# Fitting a minibinder to an Aeromonas head-tail connector protein

How does a helix grip a β-sheet whose exposed face mixes charged, polar and greasy side chains? Burying a polar group costs it its water, so a binder must cover the greasy patches without stranding the charges beside them. That is the problem posed by this site, a set of strands and an adjoining loop on a head-tail connector protein from Aeromonas.

The target sequence: MYQNNIEYRISNRDTSKVDDIIPNDLLREHLVLEDDDSTLLNMYKNAAIDAAERFMNRAVLPTFIALSTYQKTFRLPYGGTSIESATDEMGNSVDYRMNEVTKIVTITGNDVVFPVIMMVNCSFEPIPPSIVHGLCIYVASAYQNRESSVLGISATEISLNHQAIFQQYRLPNSVGGLRE

The starting design, a 68-residue minibinder: SEEEIAEEADALWDKLDEGENGGLSMDELSAILRRAADLIKASKDEKLRRRIMRLRRKAFDAMAKKNQ

Every structure and effect here comes from computational prediction, assessed at the interface, and none is measured.

The binder presents its second and third helices to the site. Each round makes swaps in the template, meaning the best design so far, and is judged against it.

## Round 1: Ala37 to His, Arg49 to Trp, Asn67 to Trp

Binder Ala37 rests on target Thr87, Arg49 lies against target Met90, and Asn67 grazes target Ile10. Should these swaps go forward into affinity maturation?

Prediction: No; they seem to undermine binding severely. No reliable pose emerges. Three new rings may crowd the interface, though none can be blamed individually.

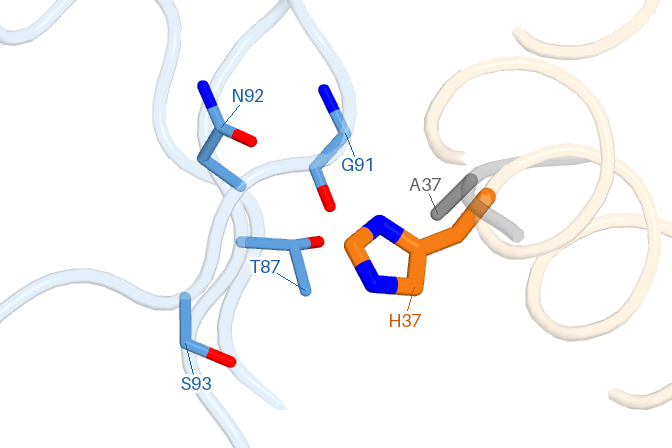
Ala37 to His, overlaid on the template's pose near target Thr87, Gly91 and Asn92, with the old side chain gray, the new orange and target residues blue. Here and below, any dashes link polar atoms that lie close in one sampled model; the description keeps to bonds found in a majority of the models.

## Round 2: Met53 to Ile, Phe60 to His, Ala64 to Glu

Binder Met53 contacts target Glu89 and Met90. Phe60 covers target Glu7, Arg9, Ala66, Leu67 and Ser68, and Ala64 also meets that arginine. Do these swaps leave binding unchanged?

Prediction: No, binding falls sharply. The binder has no convincing placement. One suspect is histidine, smaller and more polar than the ring it replaces.

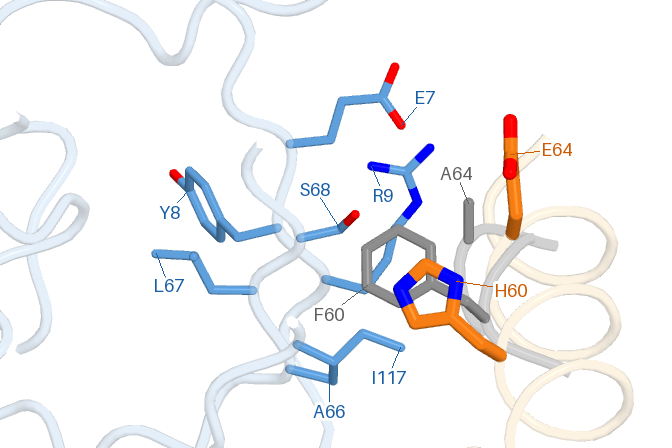
Phe60 to His and Ala64 to Glu, with target Glu7, Arg9, Ala66 and Ser68.

## Round 3: Asp27 to Glu, Arg49 to Lys, Met53 to Ile

Binder Asp27 has no steady partner. Arg49 and Met53 both lean on target Met90, and Met53 also on target Glu89. Does this variant improve binding?

Prediction: Yes, an improvement, and it becomes the template. Glu27 brushes target Ser11 and Asn12, while Lys49 and Ile53 keep their predecessors' partners. Binder Arg56 loses its salt bridge to target Glu89. Branched isoleucine may fit the loop more firmly, but the swaps share the credit.

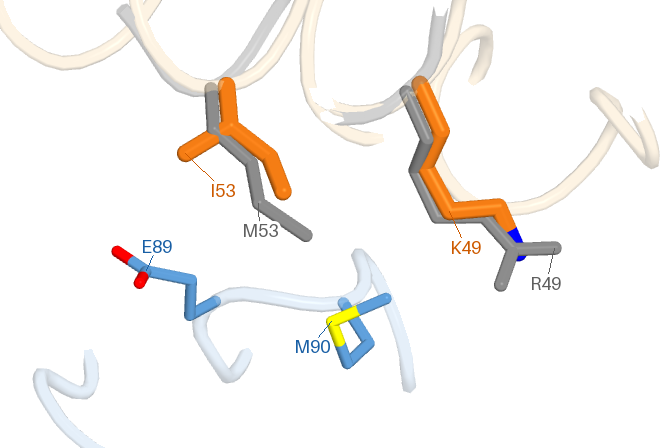
Met53 to Ile and Arg49 to Lys, beside target Glu89 and Met90.

## Round 4: Phe60 to Leu, Lys66 to Met, Asn67 to Arg

Binder Phe60 spans its patch of sheet and makes a backbone-mediated hydrogen bond with target Arg9. Lys66 skims target Ile10, and Asn67 now lacks a stable contact. How would you rate these swaps?

Prediction: Very harmful, most likely. No trustworthy complex forms. Leucine is greasy but lacks a broad, flat face, which may be the trouble.

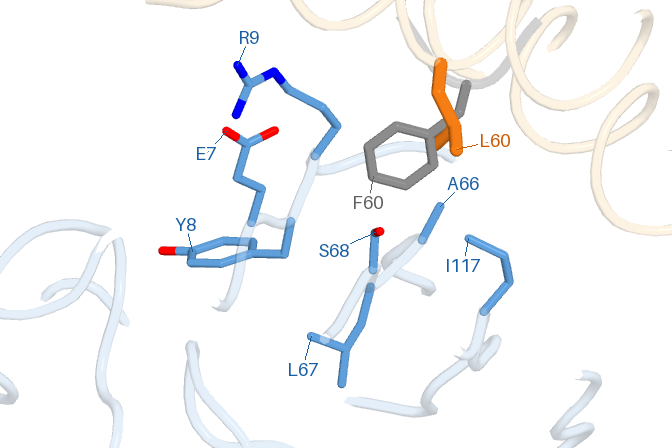
Phe60 to Leu, with target Glu7, Arg9, Ala66 and Ser68.

## Round 5: Ala37 to Thr, Lys41 to Leu, Lys49 to Ala

Binder Ala37, Lys41 and Lys49 touch target Thr87, Gly91 and Met90, respectively. Is binding better after these swaps, or not?

Prediction: Not; it is far worse. The pose becomes uncertain. Ala49 gives up reach toward the loop and Thr37 adds a branch close to the target; either could contribute.

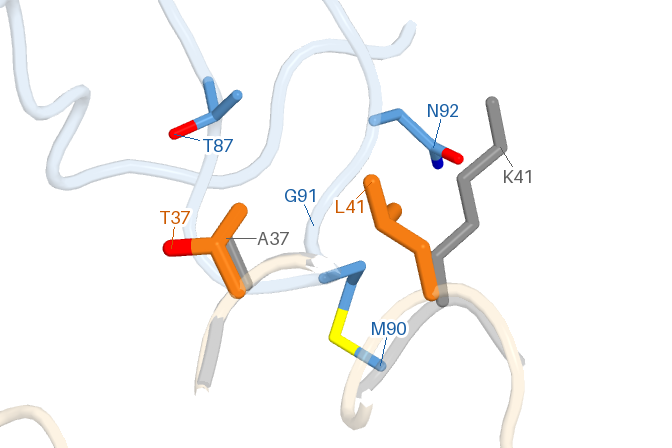
Lys41 to Leu and Ala37 to Thr, overlaid on the template's pose near target Thr87 and Gly91.

## Round 6: Arg34 to Phe, Ala37 to Asn, Lys65 to Glu

Binder Arg34 grazes target Phe64 and Met119, Ala37 sits on target Thr87, and Lys65 lies along target Arg9. Are these swaps worth taking forward?

Prediction: No; they seem to weaken binding greatly, leaving no dependable pose. Every enlargement of Ala37 has accompanied a collapse, suggesting little room there, although other swaps always come with it.

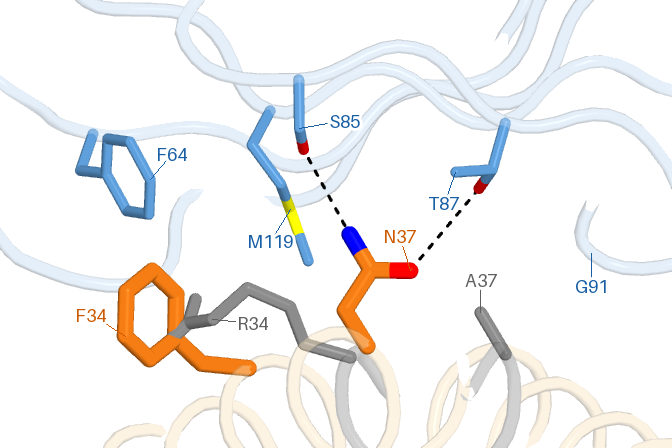
Arg34 to Phe and Ala37 to Asn, with target Phe64, Thr87 and Met119.

## Round 7: Lys49 to Tyr

Binder Lys49 lies against target Met90. Does tyrosine leave binding unchanged?

Prediction: No, binding drops steeply. This swap alone is enough to unsettle the pose. Arginine and lysine both fit here, so the position may need a long, flexible, positively charged chain near the acidic loop.

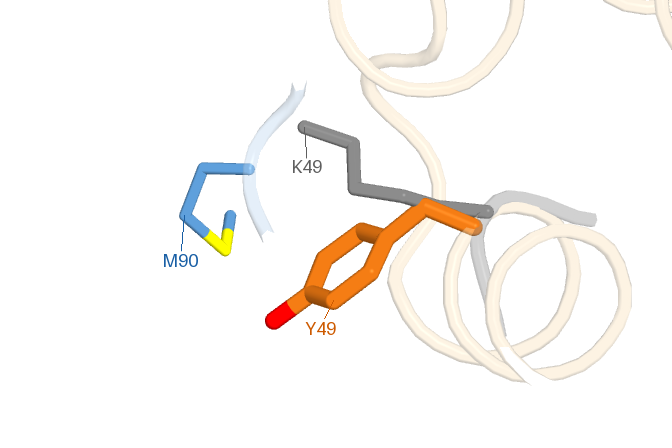
Lys49 to Tyr, beside target Met90.

## Round 8: Lys41 to His, Lys58 to Ala, Lys66 to Leu

Binder Lys41 contacts target Gly91, Lys58 has no regular partner, and Lys66 just reaches target Ile10. Is this variant an improvement?

Prediction: No, a regression in binding. His41 keeps its contact and adds a hydrogen bond to target Asn92, but Ala58 and Leu66 hold nothing, and binder Asp61 loses its salt bridge to target Arg9. Removing three lysines may weaken attraction to the site's acidic groups.

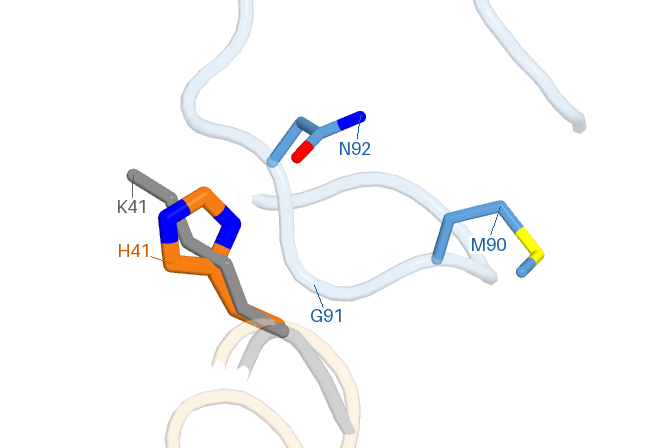
Lys41 to His, with target Met90, Gly91 and Asn92.

## Round 9: Ile53 to Met

Binder Ile53 nestles against target Glu89 and Met90. How does restoring the original methionine rate?

Prediction: Very harmful to binding, most likely. Met53 touches the same residues, so contacts alone do not explain the loss. Isoleucine's compact, less mobile shape may matter, and it probably contributes to the gain in round 3.

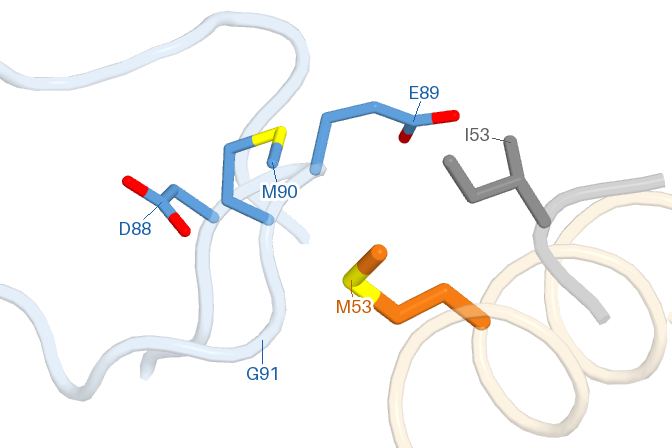
Ile53 to Met, beside the target loop from Asp88 to Gly91.

## Round 10: Glu27 to Arg, Ser30 to Gln, Ile40 to Ala

Binder Glu27 brushes target Ser11 and Asn12, Ser30 hydrogen-bonds to that serine, and Ile40 presses on target Met90. Is binding better afterward, or not?

Prediction: Not; it is much worse. No credible pose remains. Trimming Ile40 plausibly uncovers the methionine, though the charge reversal or the longer Gln30 could also be responsible.

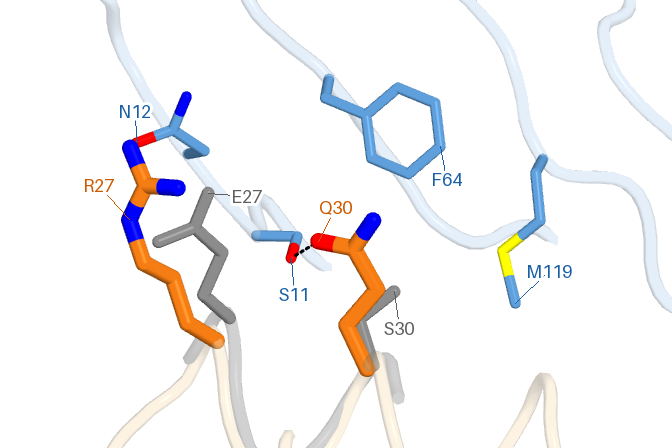
Ser30 to Gln and Glu27 to Arg, with target Ser11, Asn12, Phe64 and Met119.

## Round 11: Lys41 to Ser, Ile53 to Arg, Asn67 to Gln

Binder Lys41 meets target Gly91, Ile53 meets target Glu89 and Met90, and Asn67 is unengaged. Should these swaps advance?

Prediction: No; they seem to damage binding badly. The binder finds no settled position. Given round 9, losing isoleucine is the leading suspect, even with a glutamate nearby for arginine.

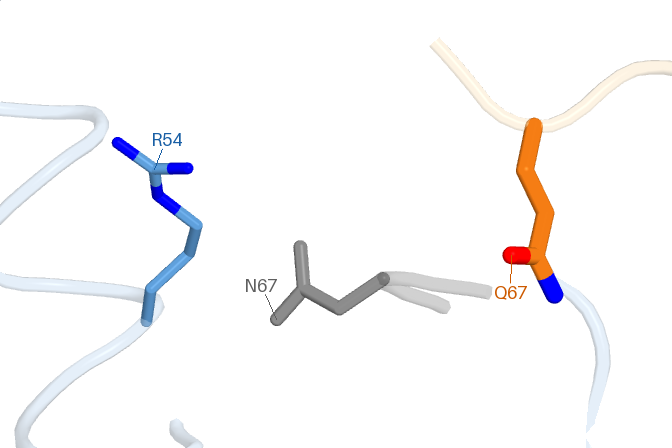
Asn67 to Gln, overlaid on the template's pose, with target Arg54.

## Round 12: Leu33 to Phe, Lys49 to Glu, Arg57 to Ser

Binder Leu33 contacts target Ile117, Lys49 contacts target Met90, and Arg57 forms a salt bridge with target Glu89. Does binding stay the same?

Prediction: No, it goes far down, and the pose is unresolved. Two positive charges vanish beside an acidic loop and a negative one arrives, which is probably unfavorable. Phe33 may also crowd the sheet.

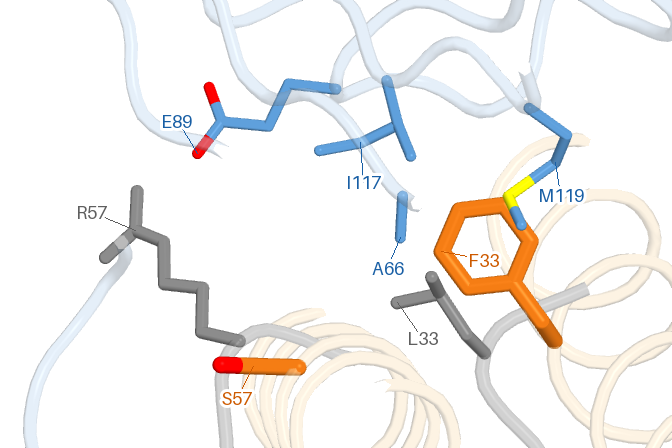
Leu33 to Phe and Arg57 to Ser, with target Glu89, Ile117 and Met119.

## Round 13: Arg56 to Leu, Met63 to Leu, Lys65 to Gln

Binder Arg56 hydrogen-bonds to target Thr87 and the backbone of target Thr87 and Asp88, and leans on target Ile117. Met63 covers target Arg9, Ser11 and Ala66, with a backbone-mediated hydrogen bond to the arginine, which Lys65 also touches. Does this variant bind better?

Prediction: No, a regression. Leu56 retains only target Ile117, Leu63 only its packing on target Arg9 and Ser11, and Gln65 nothing steady. The pose shifts: binder Ser30 settles against target Ser11, Ile40 moves from target Met90 to Thr87, and Asp61 loses its salt bridge. Leucine's side chain cannot replace arginine's hydrogen bonds, a likely cost.

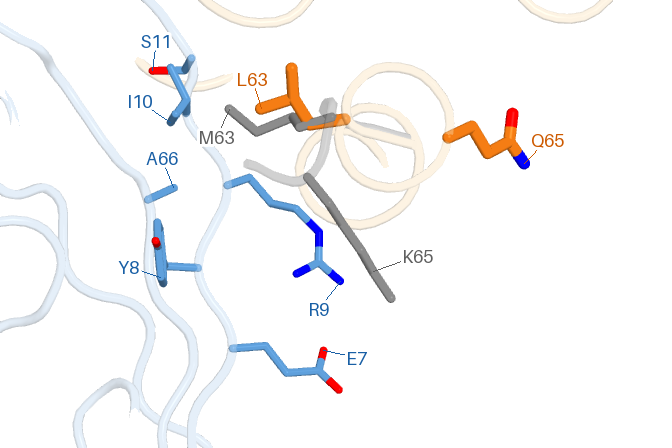
Met63 to Leu and Lys65 to Gln, with target Arg9, Ser11 and Ala66.

## Round 14: Ala6 to Arg, Arg54 to Glu, Asn67 to Gln

None of these binder residues touches the target consistently. How would you rate the swaps?

Prediction: Neutral for binding, most likely, so the template stays. Arg6 and Glu54 remain unengaged, while Gln67 reaches target Arg9. Binder Met63 leaves target Ala66, and Asp61 again loses its salt bridge, suggesting that this bridge alone does not explain the earlier declines.

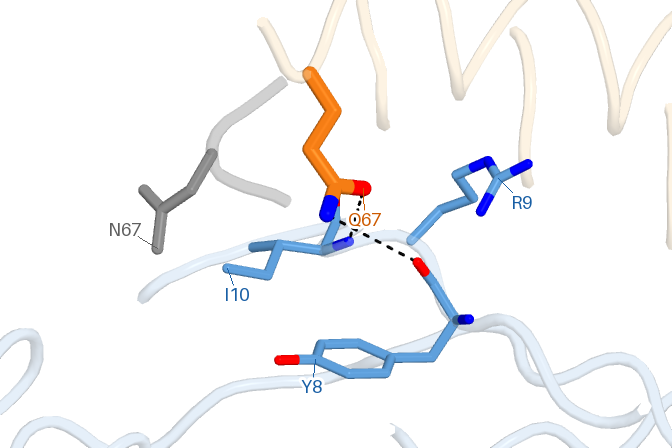
Asn67 to Gln, with the old binder overlaid on the new pose, near target Tyr8, Arg9 and Ile10.

## Round 15: Ser30 to Val

Binder Ser30 hydrogen-bonds to target Ser11. Is binding better with valine, or not?

Prediction: Better, yes, and this becomes the template. Val30 gives up the hydrogen bond and sits against target Met119. Water can readily replace an exposed hydrogen bond, so covering a greasy side chain is probably the better bargain.

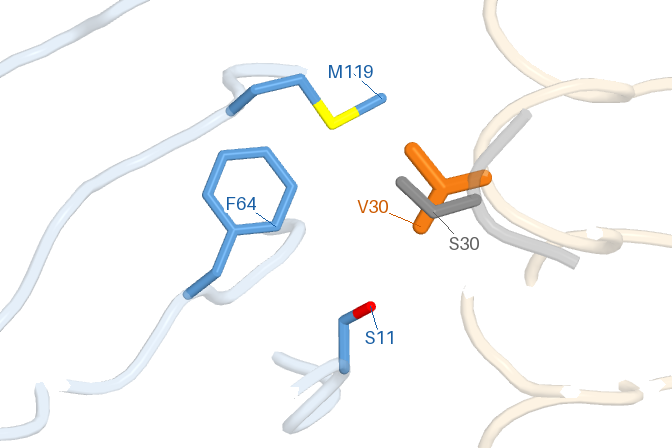
Ser30 to Val, with target Ser11, Phe64 and Met119.

## Round 16: Arg34 to Asn, Phe60 to Tyr, Met63 to Gln

Binder Arg34 now pairs with target Glu84. Phe60 occupies its usual patch, and Met63 covers target Arg9, Ser11 and Ala66. Should these swaps be kept?

Prediction: No; they seem to undercut binding heavily. No pose can be trusted. Tyr60 and Gln63 both bring polar groups to packed positions, where they may lack partners.

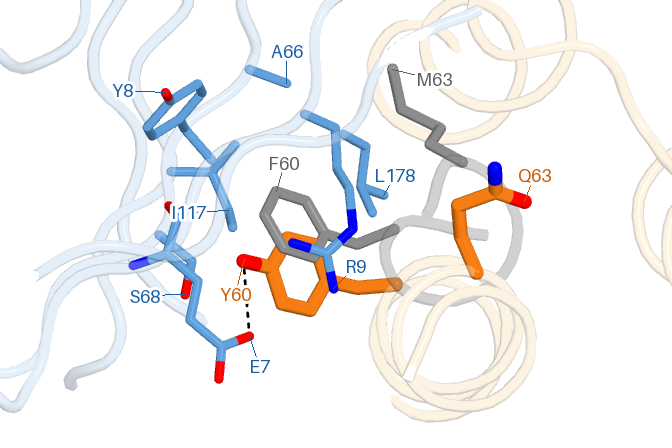
Phe60 to Tyr and Met63 to Gln, with target Glu7, Arg9, Ala66 and Ser68.

## Round 17: Arg34 to Asn

Binder Arg34 holds its salt bridge to target Glu84. Does this swap, by itself, leave binding unchanged?

Prediction: Yes, essentially unchanged, and the template keeps arginine. Asn34 merely grazes target Met119. The bridge appears dispensable, which points to position 60, position 63 or both in the previous collapse.

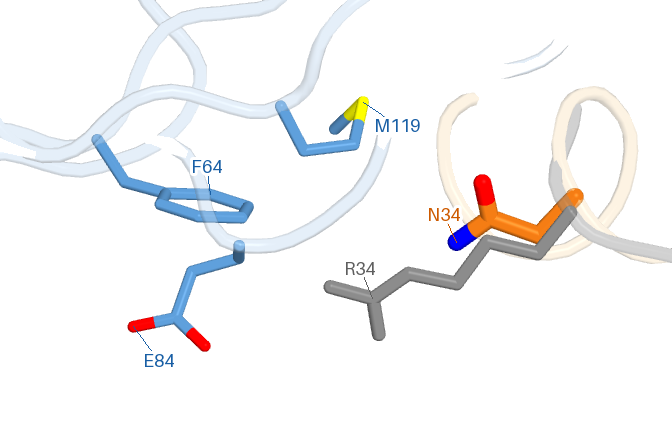
Arg34 to Asn, with target Phe64, Glu84 and Met119.

## Round 18: Leu33 to Ile, Phe60 to Trp, Ala64 to Gly

Binder Leu33 now rests on target Met119. Phe60 covers target Glu7, Arg9 and Ala66 through Ser68, and Ala64 touches that arginine. Does this variant improve binding?

Prediction: Yes, an improvement, and it becomes the template. Ile33 contacts target Ile117, Trp60 keeps all of phenylalanine's contacts, and Gly64 only skims target Arg9. Binder Glu27 settles on target Asn12, Arg56 loses its bond to the backbone of target Thr87, and Asp61 no longer sits near the like charge of target Glu7. The broader ring may cover the sheet better, but no swap is isolated.

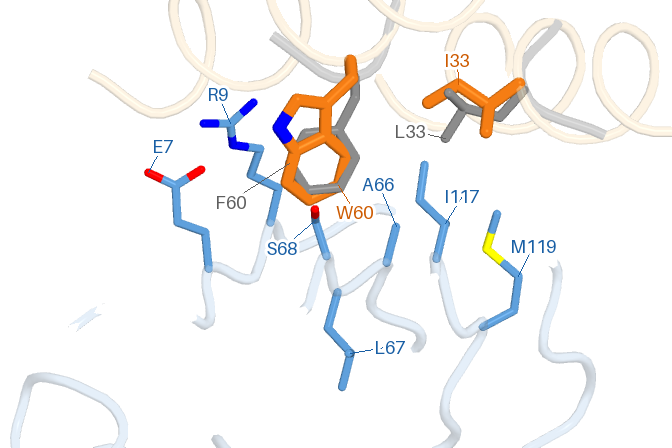
Phe60 to Trp and Leu33 to Ile, with target Arg9, Ala66, Ile117 and Met119.

## What this target wants from a binder

The best design overall carries the swaps from rounds 3, 15 and 18: SEEEIAEEADALWDKLDEGENGGLSMEELVAIIRRAADLIKASKDEKLKRRIIRLRRKAWDAMGKKNQ

Its modelled interface is confident, and its predicted binding is far better than the starting design's.

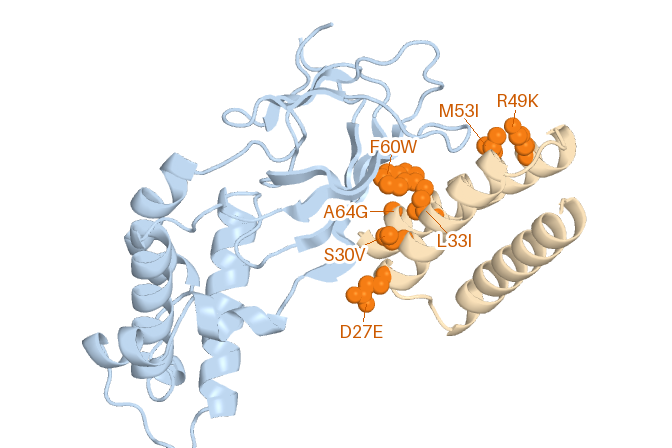
The final complex, with the target pale blue, the binder pale orange and side chains that differ from the start as orange spheres.

On the sheet, the predictions favor a broad, largely nonpolar ring at binder position 60, with Met63 beside it on target Arg9. They also favor compact, branched side chains: Val30 on target Met119, Ile33 on target Ile117, and Ile40 and Ile53 on target Met90. Single swaps support Val30 and Ile53 most directly.

Around the acidic loop, they favor Arg56 for hydrogen bonds to target Thr87 and Asp88, Arg57 for a salt bridge to target Glu89, and Lys41 against target Gly91. Lysine at binder position 49 is worth keeping, although it is not among the final design's main contacts. The salt bridge from binder Arg34 seems optional.

The predictions argue against tyrosine at binder position 49 and methionine at 53. More tentatively, since these swaps come only in groups, they discourage enlarging Ala37, removing positive charge near the loop, and putting leucine, histidine or tyrosine at position 60.